# Reading a Binder Interface on a GNAT Acetyltransferase, One Replacement at a Time

The target is an acetyltransferase of the GNAT family, enzymes that move an acetyl group from acetyl-CoA onto another molecule. The sequence used here may be one domain of a larger protein.

Target sequence: MDVRVPADSERAAVADRLLRPAYREAEALDPAFSDLDEAVVAEEDCSRWLDDDDRTMFVAYDPEPVGVVSGGVTSSPELYTRGKNCYVDGLYVVPERRREGIAGRLLDRMKAWGRERDCEYASLSVHVDNHAAMAFYEDHGFEPKFRSLRQRL

The binder's site on this target has three parts. The first is a nonpolar patch made by helix residues L19, A22, Y23 and A26, with strand residues V68 and L91 nearby. The second is a loop from P95 to G101, rich in arginine (R97, R98, R99) but also holding the acids E96 and E100. The third is a helix from H131 to H140, where small alanines sit among M134, F136, Y137 and the acids E138 and D139.

The binder is a 94-residue minibinder. A short strand at its start pairs with the target's strand at D89 and L91, and its first and third helices cover much of the rest.

Starting design: GFNGGVDLSDPDALKFFENYLKEAKEALEKSKDDPEVRKKLEEFEKALEEYRKFVEENKDKKRLSKKEWKKDVKLFDKLAKARSEAKEAIRAAQ

The predicted pose of the binder on its target:
Amino acid sequence: MDVRVPADSERAAVADRLLRPAYREAEALDPAFSDLDEAVVAEEDCSRWLDDDDRTMFVAYDPEPVGVVSGGVTSSPELYTRGKNCYVDGLYVVPERRREGIAGRLLDRMKAWGRERDCEYASLSVHVDNHAAMAFYEDHGFEPKFRSLRQRL
Amino acid sequence: GFNGGVDLSDPDALKFFENYLKEAKEALEKSKDDPEVRKKLEEFEKALEEYRKFVEENKDKKRLSKKEWKKDVKLFDKLAKARSEAKEAIRAAQ
């Protein structure tokens, strides 16, 4: 199994096999709040991560694309002394390859990328009802830090 | 963001929940059998037993069928939710 940044010629396959399915699963978890813009989803081509020097994605190949992690680097507010943050904005493994440790390998690669960029922290958000993802991330060293609150106006 | 609503777990995810059950039982004792902690721990233990049975029934398979995988996801989500609730009850009792 090979974990790497996709080549330009591979972007369409990554979008079709990994990103769009991942978006559909996230939508299904909270349909009212996470309803997808179908035109935007149709135009997905990985450019959000691969054409931004502060972002990246890693794809697991075996030999086909079977999983993806995506994210980037942000600075902490200047008020605080803490360093840069490596955020994870997506992590997905095709259903038939789950429970093989692929998600953990992808997450580790993303953390290593963050360390290469001198990040002090890694961060992510998990939907309150996504208990399985929460258990996974806690098993991999993440701890809840803040709650995100919302109100309809 | 996309964190798929389905299982990101390692192959040893059951071990994580078994270890947490042990910790949660110790926390119940320290809480002097707090009723909410006891209730949530019993729910967690039941969900873990159901998932453990499912894993045992399927241990010799290289791959689960689509139906079996759907059941795995359902049982695992129930287990993960029960653990989250037990953890919150323990925190609140401290």

Every structure and every outcome below is a computed prediction of the interface; nothing was measured at the bench. Each variant is compared with the current lead, which at first is the starting design.

## F17Y

Binder residue F17 sits on the first helix, with its ring against the target's A135. The replacement keeps the ring and adds a hydroxyl group.

The variant is a poorer predicted binder, so the current lead stays. Y17 now only grazes A135. Elsewhere, the binder's F16 loses its contact with A135, and F2 loses its backbone hydrogen bond with the target's L91. A likely reason is that the polar hydroxyl suits this nonpolar contact badly.

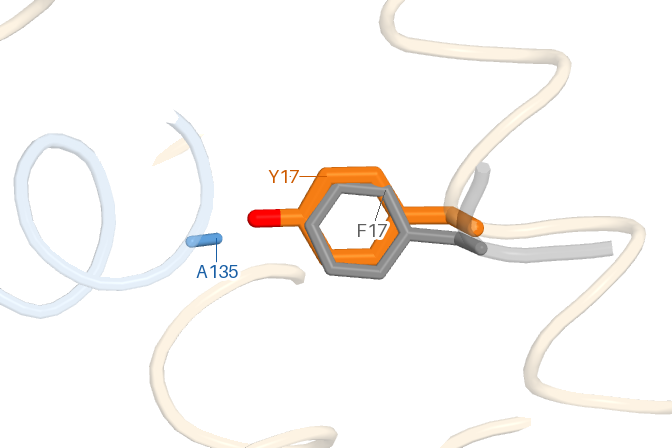
Close-up of F17Y, with the old side chain in gray, the new one in orange and the target's A135 in blue. Dashes in these pictures mark polar contacts in a single prediction; the description keeps to bonds found in a majority of the models.

## A80G

A80 lies on the binder's third helix, against the target's H131 and A132. Glycine removes its only side-chain carbon.

Predicted affinity falls, and the lead is unchanged. The model does not settle on a trustworthy placement for this variant, so there are no new contacts to read. Glycine makes helices more flexible and leaves less to pack with, which may be the cause.

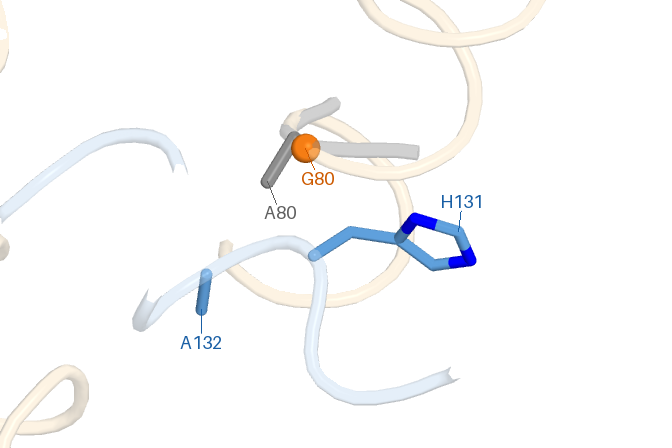
Close-up of A80G beside the target's H131 and A132.

## F2Y

F2, on the binder's first strand, reaches into the nonpolar patch: it touches the target's L19, A22, Y23, W49, V68, G90, L91 and Y92. Its backbone also bonds with D89 and L91. Tyrosine adds a hydroxyl group to the ring.

The variant is predicted to bind about as well as the current lead, which is kept. Y2 holds nearly all of these contacts, loses W49 and gains a hydrogen bond to the target's S70. The gain and the loss may roughly cancel.

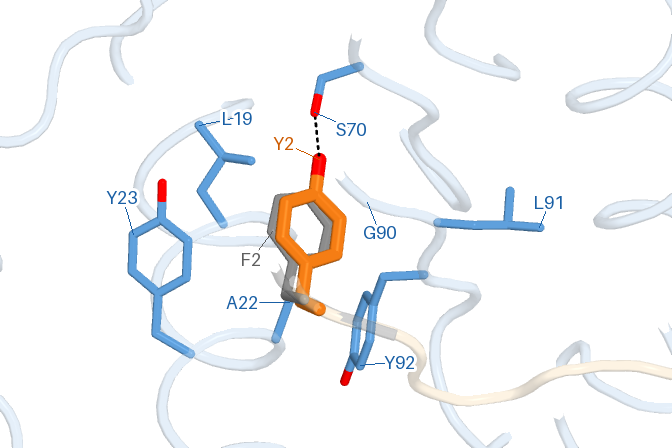
Close-up of F2Y among the target's L19, A22, Y23, S70, G90, L91 and Y92.

## L8F

L8 is in the loop before the binder's first helix and rests on the target's F136. Phenylalanine is larger and aromatic.

Predicted affinity hardly moves, and the replacement is not carried forward. F8 touches A135 and D139 as well as F136, and its backbone bonds to R99. The neighboring binder residue D7 gains a hydrogen bond to the backbone of the target's A103. The contacts do not explain why these additions bring no predicted benefit.

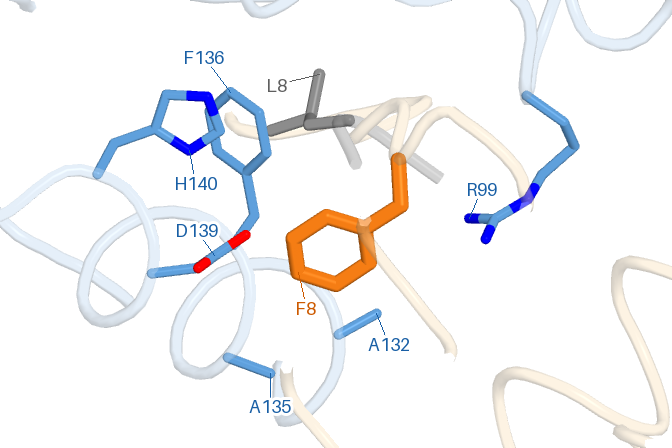
Close-up of L8F, the old binder laid onto the new pose, with the target's R99, A132, A135, F136, D139 and H140.

## R83L

R83, on the binder's third helix, forms a salt bridge, a pairing of opposite charges, with the target's E138. Leucine is nonpolar and uncharged.

This is a poorer predicted binder, and the lead does not change. No reliable placement emerges, so its contacts are unknown. Leucine cannot form the salt bridge, and it may be too small to make up for the loss.

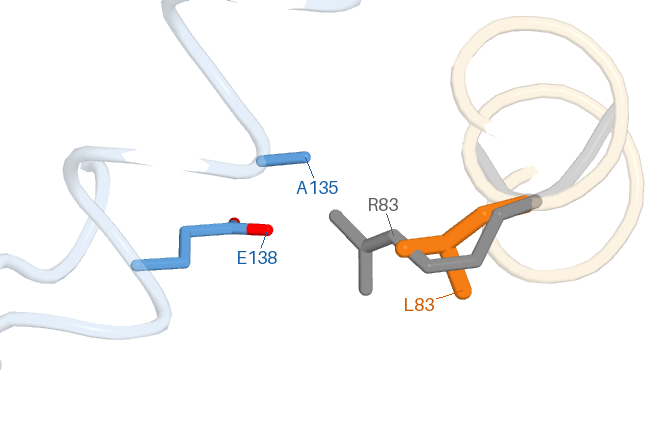
Close-up of R83L near the target's A135 and E138.

## G1F

G1, the first residue of the binder, has no side chain and only just meets the target's D89. Phenylalanine puts a large ring there.

The result is level with the current lead, which stays in place. F1 does pack against D89, but a nonpolar ring probably gains little from a charged neighbor.

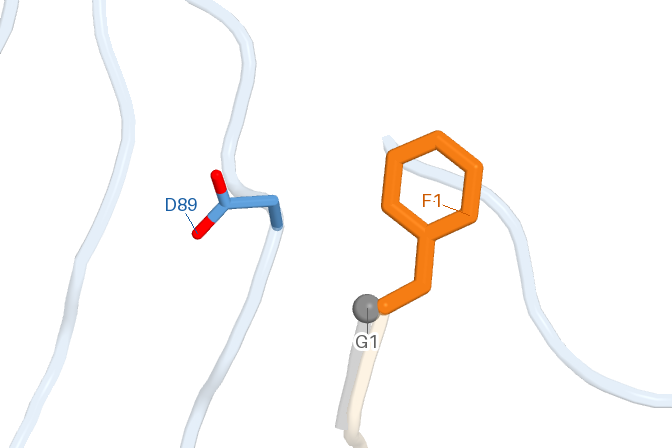
Close-up of G1F beside the target's D89.

## L8Y

Back in the loop, L8 still rests on the target's F136. This replacement brings a ring with a hydroxyl group.

Once more the prediction is about the same, and L8 remains in the lead. Y8 keeps F136 and adds the target's A132. As all three side chains tried here can rest on F136, the position may simply tolerate any large, mostly nonpolar group.

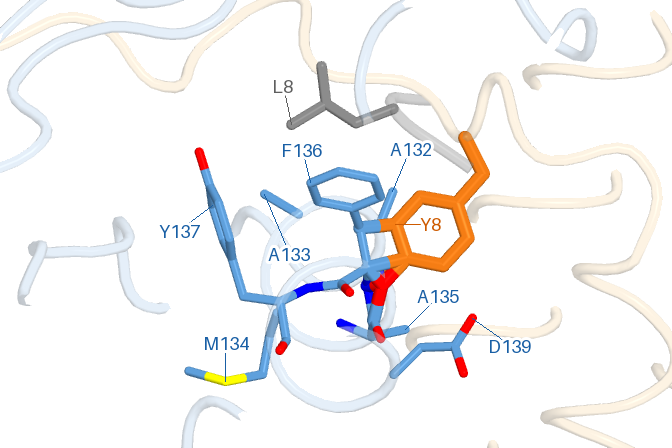
Close-up of L8Y with the target's A132, A133, M134, A135, F136, Y137 and D139.

## R83W

In the current lead, R83 still holds its salt bridge with the target's E138. Tryptophan gives up the charge for the largest of the natural side chains.

Predicted affinity rises, and this variant becomes the current lead. W83 packs on the target's M134, A135 and E138. Its broad aromatic surface may more than repay the lost salt bridge, which leucine's smaller side chain did not.

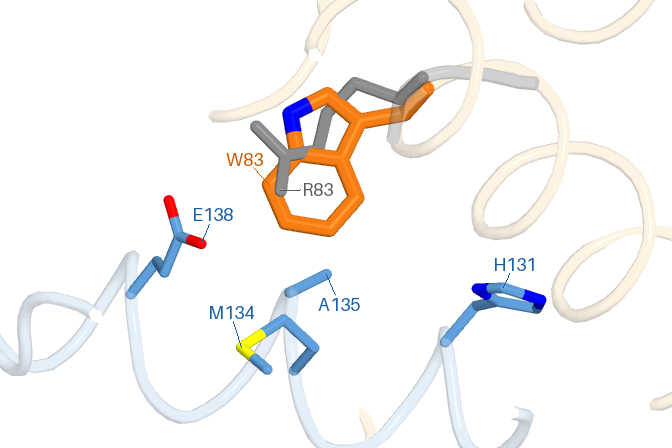
Close-up of R83W with the target's H131, M134, A135 and E138.

## F76W

F76, on the binder's third helix, packs against the target's A132. Tryptophan is also aromatic, but bulkier.

The variant is a poorer predicted binder than the new lead, so F76 stays. W76 scarcely meets A132. The larger ring system may not fit in the space that phenylalanine fills.

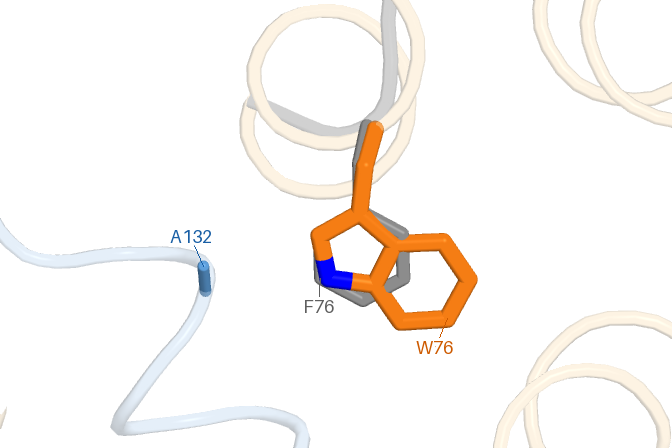
Close-up of F76W beside the target's A132.

## F17N

F17 again faces the target's A135 from the binder's first helix. Asparagine is smaller and polar, with no ring.

Predicted affinity falls sharply, and the lead is kept. The model gives no dependable pose to inspect. Asparagine offers little nonpolar surface to place against an alanine, a plausible reason for the drop.

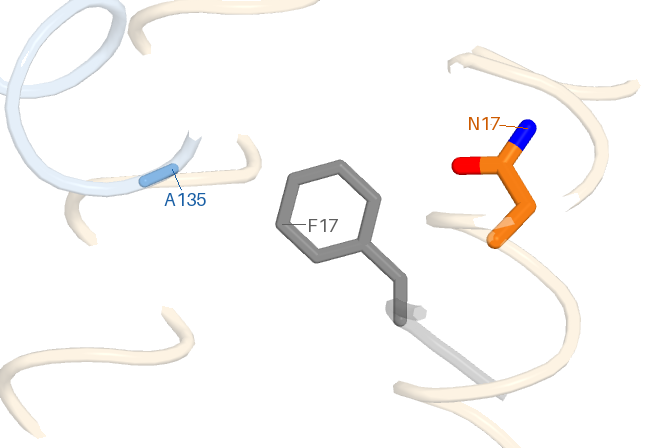
Close-up of F17N near the target's A135.

## A80M

A80 sits close against the target's H131 and A132. Where glycine took bulk away, methionine adds a long, flexible, nonpolar side chain.

This is a much poorer predicted binder, and A80 is retained. Again the placement is too uncertain to yield contacts. A likely explanation is crowding: where the helix runs this close to the target, a long side chain may have no room.

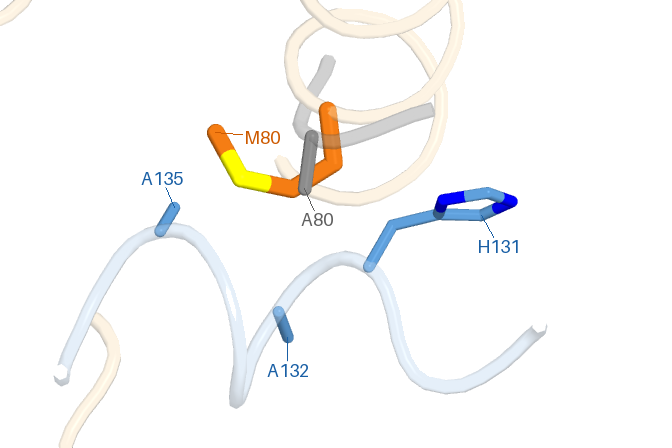
Close-up of A80M with the target's H131, A132 and A135.

## F16R

F16, on the binder's first helix, packs on the target's A135, E138 and D139. Arginine swaps the ring for a positive charge near two acids.

Predicted affinity drops by a large margin, and the current lead holds. No confident arrangement is available to show whether the arginine pairs with either acid. Its charge apparently does not compensate for losing the ring's nonpolar surface.

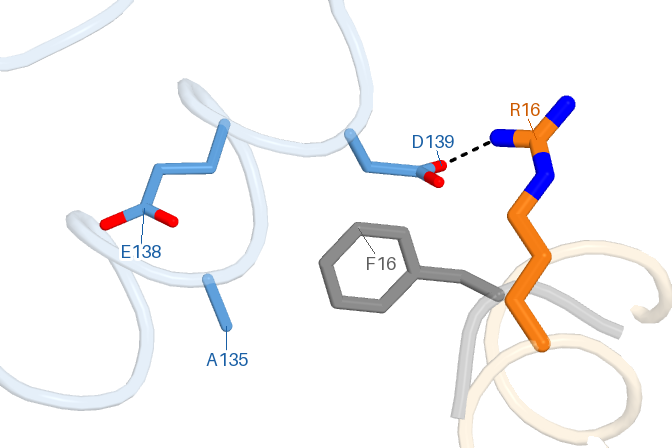
Close-up of F16R with the target's A135, E138 and D139.

## K81V

K81, on the binder's third helix, lies against the target's H131. Valine is shorter and carries no charge.

The variant is a poorer predicted binder, so the lysine remains. Yet V81 still packs on H131, and the binder's P11 even gains a contact with the target's G101. The contacts do not account for the fall.

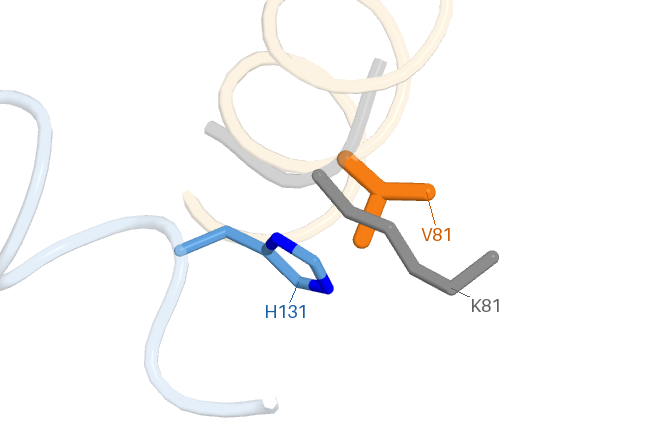
Close-up of K81V beside the target's H131.

## F2V

F2 still fills the target's nonpolar patch, touching L19, A22, Y23, V68, G90, L91 and Y92, while its backbone bonds with D89 and L91. Valine is nonpolar too, but much smaller.

The prediction is about level with the current lead, which is unchanged, even though the contacts shift widely. V2 touches the target's D89 and L124 instead, and its backbone bonds are gone. The binder's N3 loses its contacts with Y137, G4 loses its backbone bonding with L91, and L8 gains a contact with L91. Nothing in this list explains why the result holds steady.

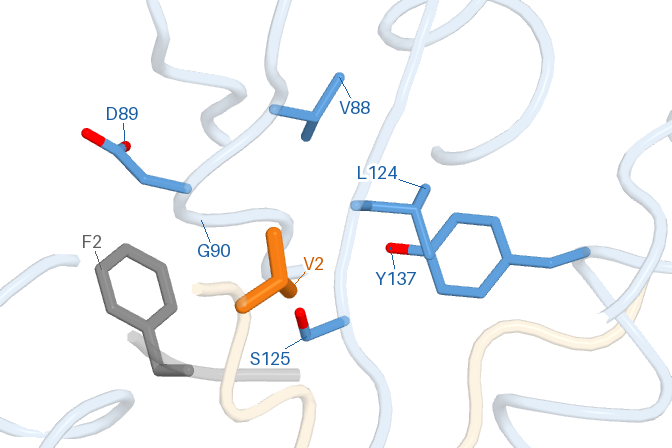
Close-up of F2V, the old binder laid onto the new pose, with the target's V88, D89, G90, L124, S125 and Y137.

## D10A

D10 sits at the start of the binder's first helix. In the starting design it bonded to the target's H140 but also lay near D139, which carries the same negative charge. In the current lead it does little more than brush R99 and G101. Alanine is small and uncharged.

The variant is a much better predicted binder and becomes the current lead. The backbone of A10 now bonds with that of the target's R99. Nearby, the binder's V6 gains a backbone bond with A133 and packs on Y137, while S9 packs on E100. Removing a negative charge from a region that holds the target's D139 and E100 may be what helps.

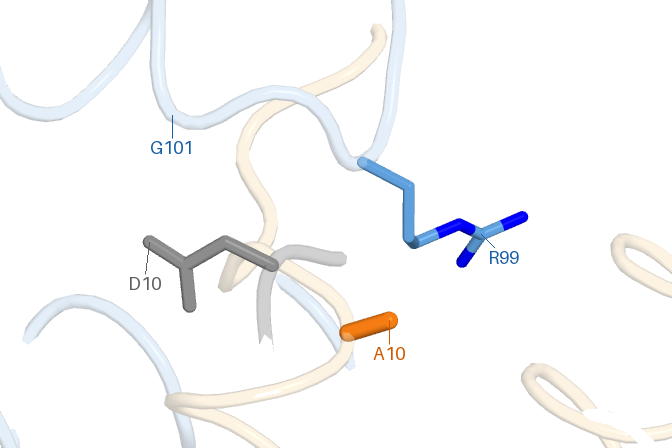
Close-up of D10A with the target's R99 and G101.

## V73E

V73, on the binder's third helix, makes only a marginal contact with the target's R99. Glutamate brings a negative charge to the arginine-rich loop.

Predicted affinity rises again, and the replacement is carried forward. E73 forms a salt bridge with the target's R98. The binder's W69 moves off R98 and R99 and onto E96, while keeping P95. The new pairing of opposite charges is the likeliest source of the gain.

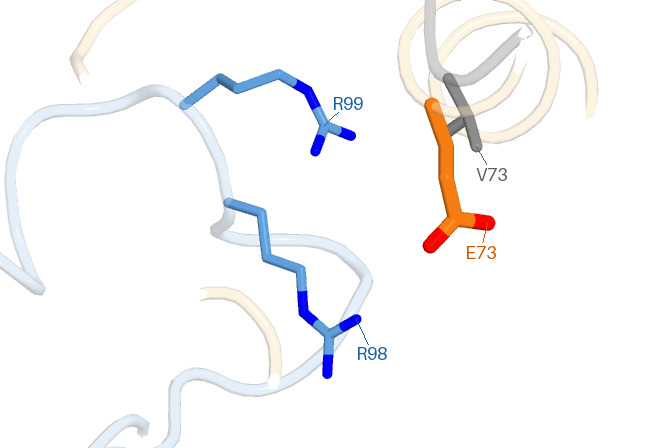
Close-up of V73E with the target's R98 and R99.

## F2V on the Current Lead

The same replacement is now tried in a changed binder. F2 has the contacts it had before: the target's nonpolar patch, plus backbone bonds with D89 and L91.

The outcome is again about the same, and F2 stays. This time V2 keeps both backbone bonds and packs on the target's A22 and A26, while the backbone of the binder's G1 bonds to S125. A nonpolar side chain of either size seems to serve here.

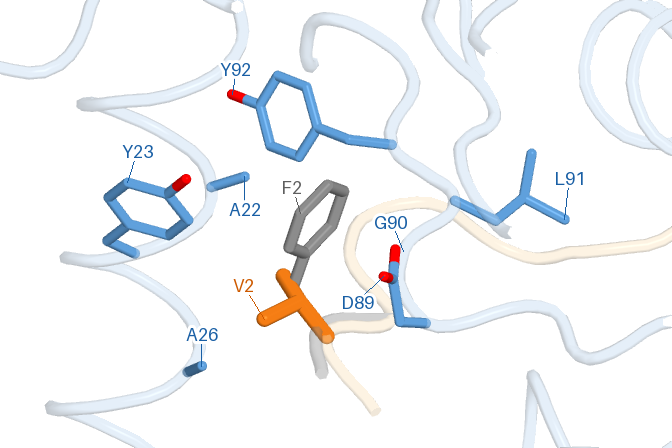
Close-up of F2V on the current lead, with the target's A22, Y23, A26, D89, G90, L91 and Y92.

## The Final Design

The overall best is the starting design with R83W + D10A + V73E. It is a much better predicted binder than the start, and its interface is modelled with confidence.

Final design: GFNGGVDLSAPDALKFFENYLKEAKEALEKSKDDPEVRKKLEEFEKALEEYRKFVEENKDKKRLSKKEWKKDEKLFDKLAKAWSEAKEAIRAAQ

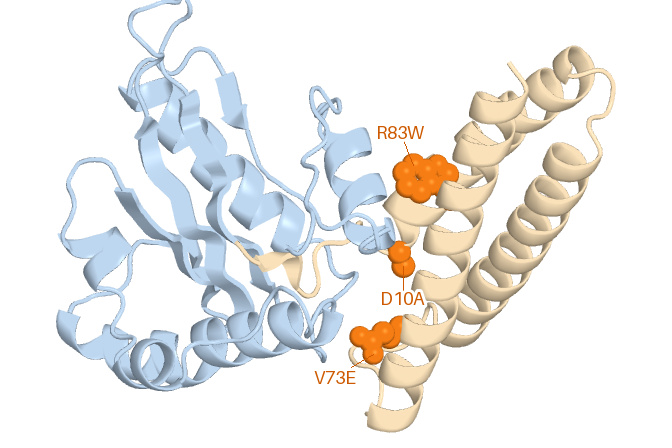
The whole final complex, with the target in pale blue, the binder in pale orange and the side chains that differ from the start as orange spheres.

## What This Target Wants from a Binder

The predictions favor nonpolar, aromatic side chains against the target's helix from H131 to H140. Binder positions 16, 17 and 76 each do best with phenylalanine among the side chains tried: arginine fails at 16, tyrosine and asparagine at 17, and tryptophan at 76. Position 83 is where tryptophan pays, ahead of both arginine and leucine. Aromatic size must therefore be matched to the position.

Position 80 calls for alanine, since both the smaller glycine and the larger methionine are predicted to do worse. Position 81 favors lysine over valine, for reasons the contacts leave open.

Facing the arginine-rich loop, an acid is favored at position 73, where it can pair with the target's R98. The binder's D72, never varied, likewise pairs with R99. Near the target's own acids the advice reverses: at position 10, alanine is strongly preferred to aspartate, although the change in charge is only the probable reason.

Positions 1, 2 and 8 look forgiving. Phenylalanine, tyrosine and valine are about equal at 2, as are leucine, phenylalanine and tyrosine at 8, so extra contacts there should not be expected to raise predicted affinity.

What to avoid, then, is polar or charged groups in place of the first helix's phenylalanines, any change of size at position 80, and a negative charge at position 10.